# Substitution analysis of a nanobody designed against citrate lyase ACP

The target was the acyl carrier protein (ACP) of citrate lyase from Peptoniphilus grossensis, or possibly one domain of it. The binding site was a largely helical surface with an adjoining loop, and the binder was a 126-residue nanobody (VHH).

Target sequence: MTIKDVKKGDIHIQIESENENTTVELTSPSKLQFGEQIENLIKETVKKCTDKNYNIIAIDNGAYDYIIKSRVEYAVFEHEGISDIDWRSLL

Starting nanobody: EVQLVESGGGLVQPGGSLRLSCAASGRTDDIPLMAWFRQAPGQEREFVAGIFWYPGKTLYADSVRGRFTNSRDNSKNTLYLQMNSLRAEDTAVYYCAAATSFRSGRLLRAEQYDYWGQGTLVTVSS

Modelled complex:
Amino acid sequence: MTIKDVKKGDIHIQIESENENTTVELTSPSKLQFGEQIENLIKETVKKCTDKNYNIIAIDNGAYDYIIKSRVEYAVFEHEGISDIDWRSLL
Amino acid sequence: EVQLVESGGGLVQPGGSLRLSCAASGRTDDIPLMAWFRQAPGQEREFVAGIFWYPGKTLYADSVRGRFTNSRDNSKNTLYLQMNSLRAEDTAVYYCAAATSFRSGRLLRAEQYDYWGQGTLVTVSS
């Protein structure tokens, strides 16, 4: 997946695997100027969502901060909700 | 602060339908998660349905799956609950709730949600 596969103003978040520390592999047209900010927002959002740490692939096409946060939150939910006993009883 | 205002409750016969609305106002830019809870007399609040605002993914308690539908209107910051095939056991005060953050494992729990509406009464009776 490349930047052109991501809608303008959106970001693709993929959770790869659990790790000791959260890492972010970022692809972005703004990486040189805003890459650190984007990576930090992703890491901070994961920390608020869960005690677990993940290797994350992020492919940005100009997403605003609230979109980045929302996409990370949903990715954590989808990943952990599948394995969570309370989540399964809801579905 | 966020304010939530429910509306649409009322008296309906078994098998009937109602549509609840929850209008969100105030500082709503960072509300990733909203939900409906209900509380019957003498019972704890129970999760009914939830929505992750982006991408609009909805979730339902088993007891209402197939009968209730969550939907949203982003332009009005409003969450709807369409309730069909209503039963006597659906009688409760229905509450809208919103969370400013998501914490894994807490989706069904009232503690996940920071803001609550006043509630709207739904009575299902002959």
């Amino acid at each position: 997946m490349t930047i052109k596969d991501v809608k303008k103003g959106d970001i693709h978040i993929q959770i790869e695997s659990e790790n000791e520390n959260t890492t972010v592999e970022l692809t972005s047209p703004s990486k040189l100027q805003f890459g650190e900010q984007i990576e930090n927002l992703i890491k901070e959002t994961v920390k608020k969502c869960t005690d677990k740490n993940y290797n994350i692939i992020a492919i940005d096409n100009g997403a605003y901060d609230y979109i980045i946060k929302s996409r990370v939150e949903y990715a954590v939910f989808e990943h952990e909700g599948i394995s969570d006993i309370d989540w399964r009883s809801l579905l | 602060e966020v304010q939530l205002v429910e509306s649409g409750g009322g008296l309906v016969q078994p098998g009937g339908s109602l549509r609840l609305s929850c209008a969100a106002s105030g500082r709503t830019d960072d509300i990733p998660l909203m939900a409906w809870f209900r509380q019957a007399p003498g019972q704890e609040r129970e999760f009914v349905a939830g929505i992750f605002w982006y991408p609009g993914k909805t979730l339902y308690a088993d007891s209402v799956r197939g009968r209730f539908t969550n939907s949203r209107d982003n332009s009005k910051n409003t969450l709807y609950l369409q309730m069909n095939s209503l039963r006597a056991e659906d009688t409760a005060v229905y509450y809208c709730a919103a969370a400013t953050s998501f914490r894994s494992g807490r989706l069904l729990r009232a503690e996940q949600y920071d803001y609550w509406g006043q509630g709207t009464l739904v009575t299902v009776s002959s």

Residues were numbered sequentially along each chain, without an antibody numbering scheme. Initially, the nanobody's CDR1 loop met target Lys69 and Glu73, while CDR2 lay against Tyr66, Ser70, Tyr74 and Phe77. CDR3 covered Glu73 and Phe77 and extended to the target's Lys47 to Asp51 segment and C-terminal region.

All structures were computational predictions, and all outcomes came from scoring their interfaces rather than from measurement. Each mutant was made from, and compared with, the best design so far, termed the template.

## 1. F52I

Phe52 in CDR2 rested against target Tyr74 and Phe77. Its replacement with isoleucine was predicted to diminish binding. The mutant could not be placed reliably on the target, so its contacts were unknown. A branched aliphatic side chain may have covered the two target rings less well than phenylalanine.

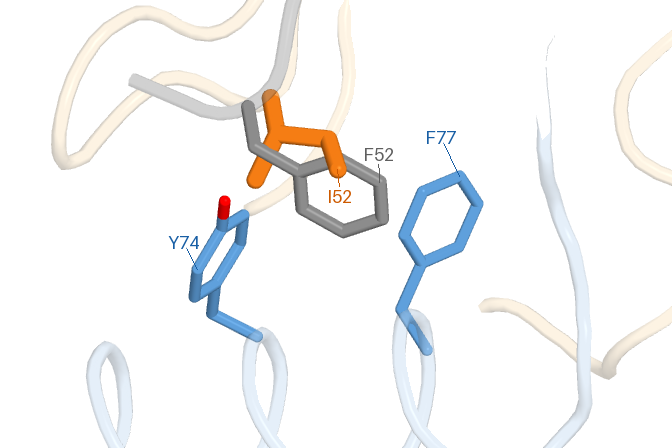
F52I beside target Tyr74 and Phe77, with the old side chain in gray, the new one in orange and target residues in blue. Only one of the repeated predictions is pictured each time, with dashes for its possible hydrogen bonds; only those that persist from model to model count as bonds in the text.

## 2. P32F

Pro32 in CDR1 contacted target Glu73. With phenylalanine here, the design was inferior by the score. No dependable binding mode emerged; the large ring may have been hard to accommodate, or the loop may have relied on proline's rigidity.

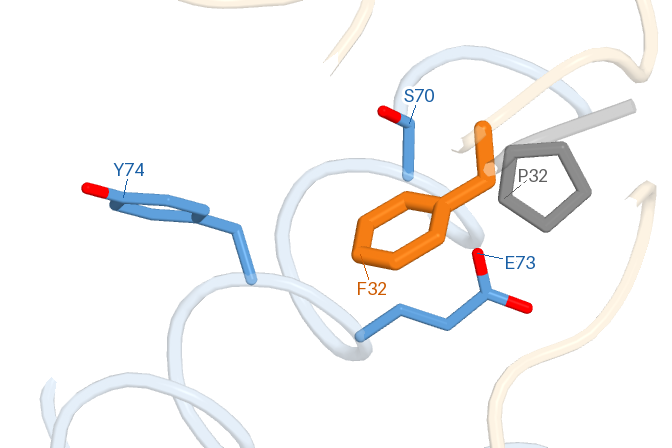
P32F with target Ser70, Glu73 and Tyr74.

## 3. G105Y

Gly105 in CDR3 only grazed target Asp84. Introducing tyrosine diminished predicted binding and left the arrangement of the complex uncertain. Glycine permits backbone angles that other residues disfavor, so it may have shaped the loop despite making little contact.

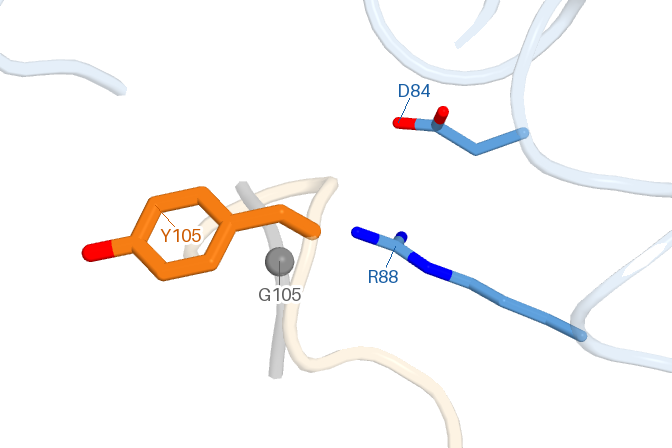
G105Y near target Asp84 and Arg88.

## 4. S104N

Ser104 in CDR3 formed a backbone-to-backbone hydrogen bond with target Cys49 and also hydrogen-bonded to Glu80. The asparagine mutant was inferior to the template by the score. Its placement was unresolved, but the longer amide plausibly failed to reproduce the geometry of serine's hydroxyl.

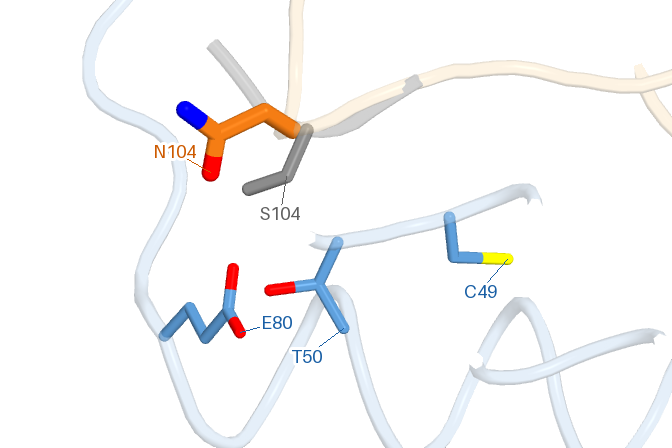
S104N alongside target Cys49, Thr50 and Glu80.

## 5. F52L

Leucine replaced nanobody Phe52, the partner of target Tyr74 and Phe77. This substitution was predicted to diminish binding, and it yielded no trustworthy pose. Taken with F52I, it suggested that hydrophobicity alone was insufficient and that the broad, flat ring mattered.

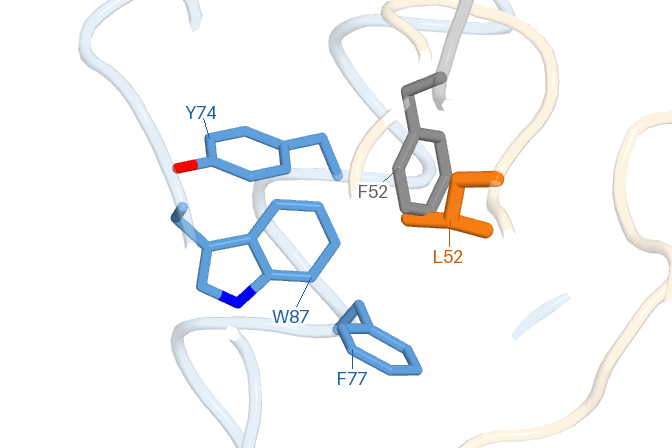
F52L with target Tyr74, Phe77 and Trp87.

## 6. F102W+R103V

In CDR3, Phe102 lay against target Cys49, Glu73 and Phe77. Its neighbor Arg103 hydrogen-bonded to the backbone of target Lys47 and Lys48, contacted Cys49 and Thr50, and formed a salt bridge with Asp51. The double mutant was inferior by the score and could not be positioned with confidence. Valine lacks arginine's reach and charge, and tryptophan may have been too bulky, but the two effects could not be separated.

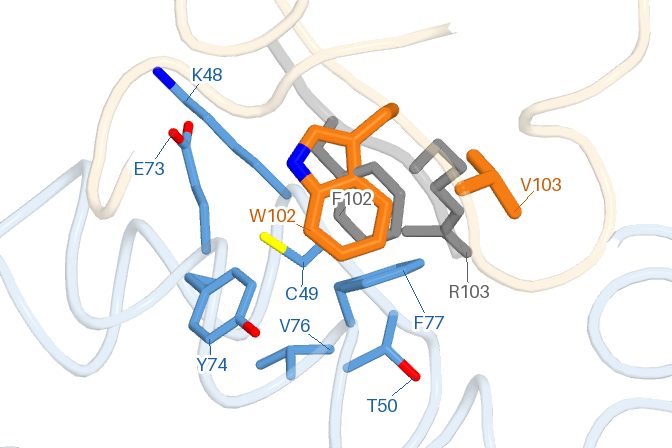
F102W+R103V laid onto the template's pose, with target residues including Lys48, Cys49, Thr50, Glu73 and Phe77.

## 7. K57L+F102L

Lys57 in CDR2 leaned on target Tyr74, and Phe102 in CDR3 on target Cys49, Glu73 and Phe77. Converting both to leucine was predicted to diminish binding, so the starting design remained the template. The model was too uncertain to supply contacts, and either substitution could have been responsible.

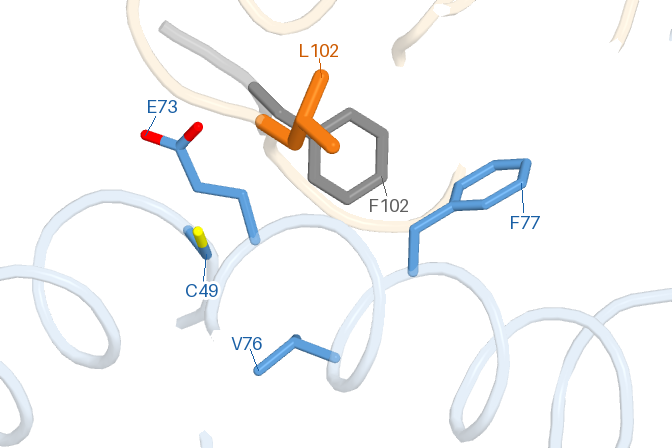
The F102L substitution among target Cys49, Glu73, Val76 and Phe77.

## 8. D29L

Asp29 in CDR1 made only marginal contact with target Tyr66. The leucine mutant was superior by the score and became the template. Leu29 packed against Tyr66, whose ring probably suited a nonpolar neighbor better than a carboxylate. Nanobody Asp30 lost its packing and salt bridge with target Lys69, suggesting that this charge pair was dispensable.

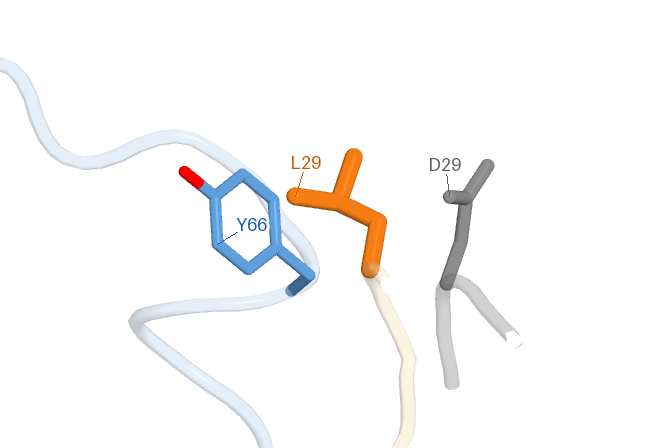
D29L next to target Tyr66.

## 9. P32F+Y54F

Nanobody Pro32 touched target Glu73, while Tyr54 in CDR2 lay against target Tyr66, Ile67 and Ser70. Phenylalanine at both positions diminished predicted binding relative to the D29L template. No reliable complex was obtained. Because P32F had already been unfavorable alone, the result said little about removing the hydroxyl of Tyr54.

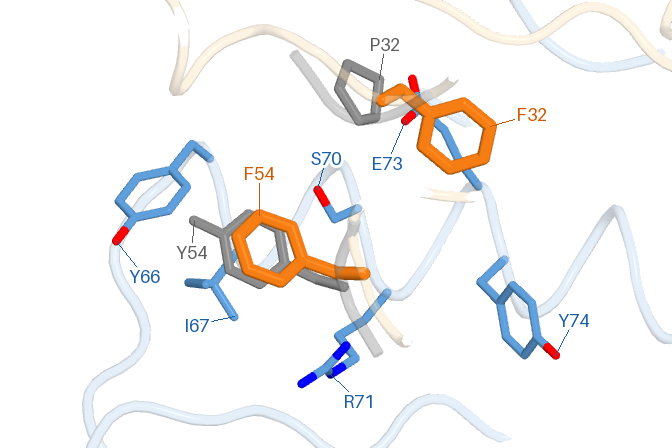
P32F+Y54F with target Tyr66, Ile67, Ser70, Arg71, Glu73 and Tyr74.

## 10. S104L

Nanobody Ser104, hydrogen-bonded to target Glu80 and the Cys49 backbone, was changed to leucine. By the score, this mutant was inferior. Leu104 kept the backbone bond and packed against target Val76, Phe77 and Glu80, but could not hydrogen-bond to the Glu80 side chain. Elsewhere, nanobody Arg103 gained a hydrogen bond to the target Lys47 backbone, while nanobody Tyr54 lost its packing with target Ile67 and Ser70. Together with S104N, this suggested that a small, well-placed hydroxyl was worth more here than added bulk.

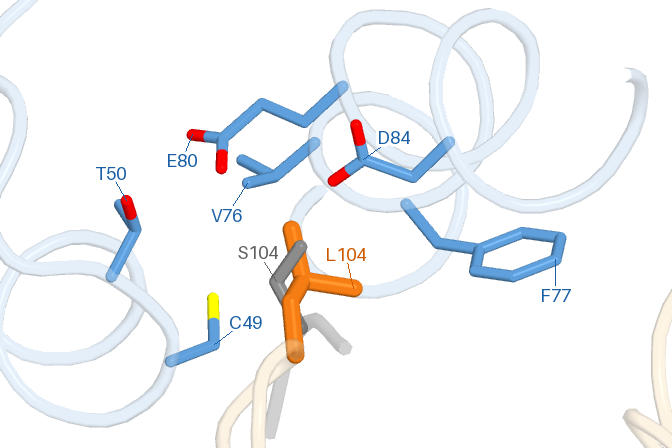
S104L amid target Cys49, Thr50, Val76, Phe77, Glu80 and Asp84.

## 11. D30W

In the template, Asp30 of CDR1 merely brushed target Tyr66 and Lys69. Tryptophan was predicted to boost binding, and D30W was carried forward with D29L. Trp30 lay against target Tyr66 and hydrogen-bonded to Ser70. Nanobody Leu108 also gained contact with target Ile82, while nanobody Pro32 ceased to pack against target Glu73. The indole probably suited this patch by combining a wide nonpolar face with a hydrogen-bond donor.

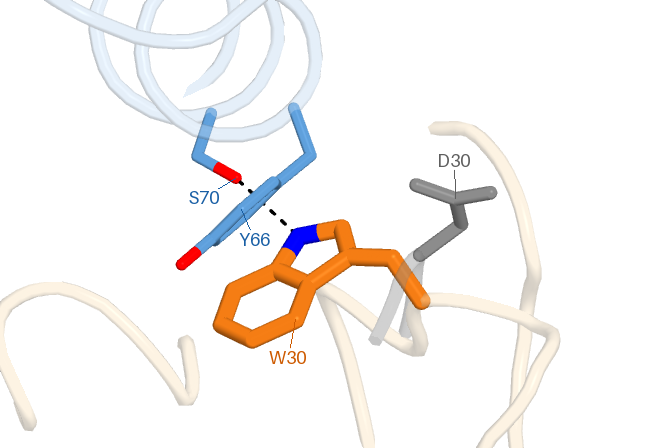
D30W beside target Tyr66 and Ser70.

## 12. F102S

Nanobody Phe102 now rested on target Glu73 and Phe77, with a hydrogen bond from its backbone to Glu73. The serine mutant was far inferior by the score and had no well-defined pose. A small polar side chain would likely have left Phe77 poorly covered, pointing to a major role for the phenyl ring.

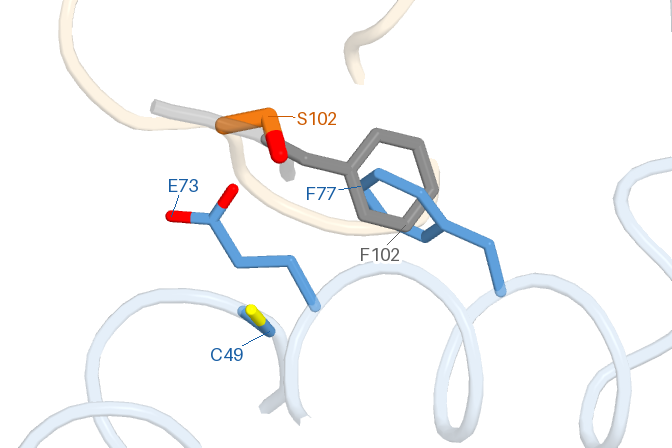
F102S with target Cys49, Glu73 and Phe77.

## 13. F102L

The same nanobody Phe102, in contact with target Glu73 and Phe77, was replaced by leucine, this time as a single substitution. Predicted binding was greatly diminished. Leu102 still touched both residues, but the backbone hydrogen bond was absent and the nanobody shifted. Its Trp53 and Ser104 gained contacts with target Tyr66 and Phe77, respectively, while its Leu59 lost Phe77 and its Leu108 lost Ile82. Phenylalanine's particular shape therefore appeared to help seat the whole binder.

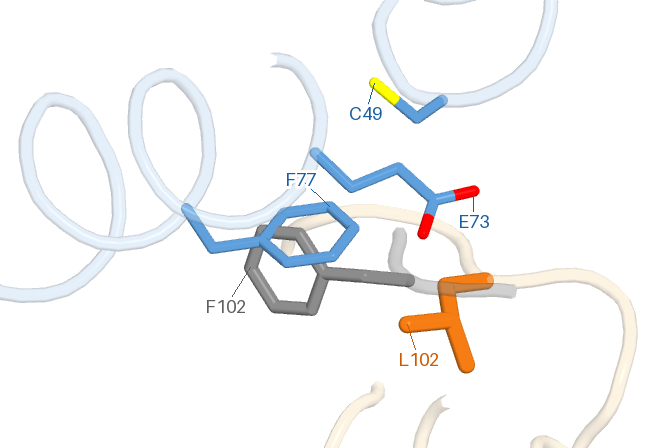
F102L facing target Cys49, Glu73 and Phe77.

## 14. Y54M+L59N

In this template, nanobody Tyr54 hydrogen-bonded to target Asp10 and Arg71 and packed against both, as well as Ile67 and Ser70. Leu59, also in CDR2, contacted target Phe77. The double mutant proved markedly inferior by the score, and its binding mode could not be established. Losing the ring at position 54, placing a polar amide beside Phe77, or both may have been the cause.

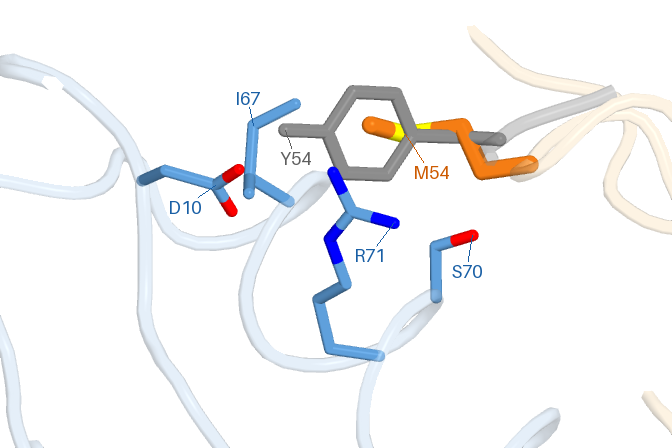
The Y54M substitution with target Asp10, Ile67, Ser70 and Arg71.

## 15. W30E+F52L

Nanobody Trp30 engaged target Tyr66 and Ser70, and nanobody Phe52 spanned target Tyr74 and Phe77. The paired substitutions were predicted to diminish binding sharply. Glu30 only skimmed target Lys69, and Leu52 retained Phe77 but not Tyr74.

The nanobody also moved. Its Leu29, Pro32 and Tyr54 gained packing with target Tyr66, Glu73 and Tyr74, respectively. However, Tyr54 lost its hydrogen bond to target Asp10 and its contact with Ile67, and nanobody Lys57 parted from Tyr74. Both lost rings probably contributed, in line with the single mutants at these positions.

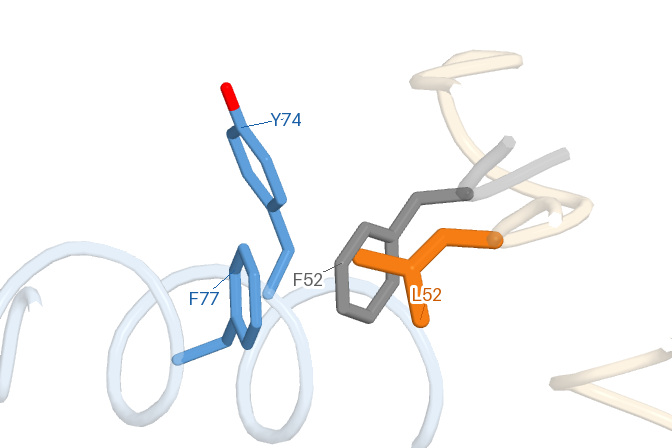
The F52L substitution beside target Tyr74 and Phe77.

## 16. Y54H+P55E

Nanobody Tyr54 contacted target Asp10, Ile67, Ser70 and Arg71, with hydrogen bonds to Asp10 and Arg71, while the adjacent Pro55 rested on target Tyr74. This mutant was far superior by the score and became the template.

His54 packed against target Tyr66, Ile67 and Ser70 and hydrogen-bonded through its backbone to Arg71. Glu55 preserved the Tyr74 contact and added a hydrogen bond to Ser70 and a salt bridge with Arg71. As the pose shifted, nanobody Leu29 regained packing with target Tyr66 and nanobody Trp30 reached target Asp65 and Lys69, whereas Leu108 in CDR3 left target Ile82 and Asp86. Pairing a carboxylate with Arg71 was a plausible source of the gain, perhaps helped by the smaller ring at position 54, but neither substitution was tested alone.

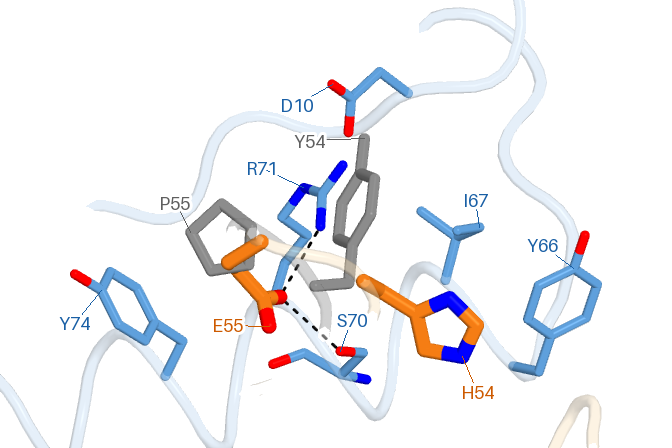
Y54H+P55E with target Asp10, Tyr66, Ile67, Ser70, Arg71 and Tyr74.

## 17. P32L+L107R

In the new template, nanobody Pro32 touched target Glu73, and Leu107 in CDR3 touched target Phe77. Changing both diminished predicted binding, and the template was kept. Leu32 contacted target Ser70 and Glu73, and Arg107 lay against target Phe77 and Trp87, but nanobody Phe102 lost its backbone hydrogen bond to Glu73. That loss, or the cost of bringing a charge onto a nonpolar patch, may have outweighed the added packing; the substitutions were not tested separately.

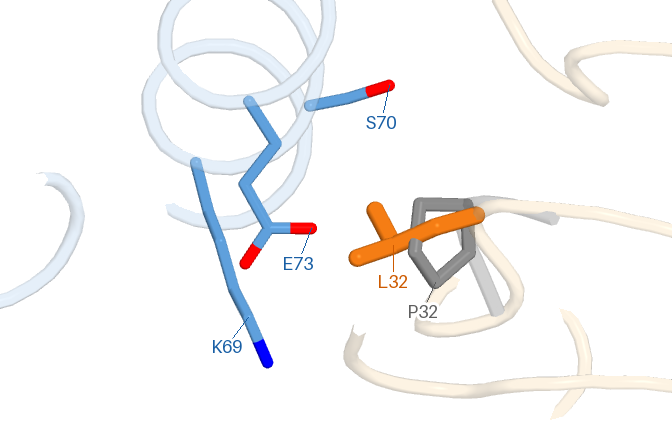
The P32L substitution near target Lys69, Ser70 and Glu73.

## The resulting design

The best design carried D29L+D30W+Y54H+P55E. It was far superior to the starting nanobody by the score, and its interface was predicted with confidence.

Final sequence: EVQLVESGGGLVQPGGSLRLSCAASGRTLWIPLMAWFRQAPGQEREFVAGIFWHEGKTLYADSVRGRFTNSRDNSKNTLYLQMNSLRAEDTAVYYCAAATSFRSGRLLRAEQYDYWGQGTLVTVSS

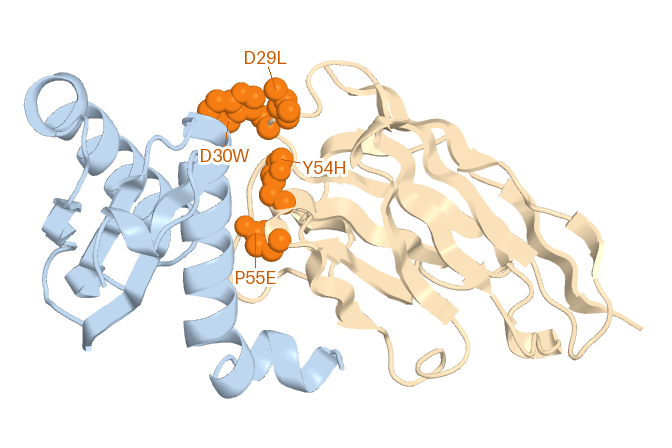
The whole final complex, with the target in pale blue, the nanobody in pale orange and the side chains that differ from the start as orange spheres.

## What the predictions favored

The predictions favored phenylalanine at nanobody positions 52 and 102, covering target Glu73, Tyr74 and Phe77, with the nanobody's Lys57, Leu59 and Leu107 packed around the same patch. Near target Tyr66, they preferred leucine at position 29 and tryptophan at position 30 over acidic residues. In CDR2, the favored pair was histidine at 54 and glutamate at 55, which offered a compact ring and a negative charge to the surface around target Ser70 and Arg71.

The CDR3 edge of the interface was more polar. A small hydroxyl at position 104 suited target Glu80, and nanobody Arg103 kept its salt bridge with target Asp51, although its individual value was not isolated.

The changes to avoid, according to the predictions, were nonaromatic residues at nanobody positions 52 and 102, and larger side chains in place of Pro32, Ser104 or Gly105. Added packing was favored where CDR1 made only glancing contact with the target, but not where it came at the expense of CDR3's hydrogen bonds to target Glu73 or Glu80.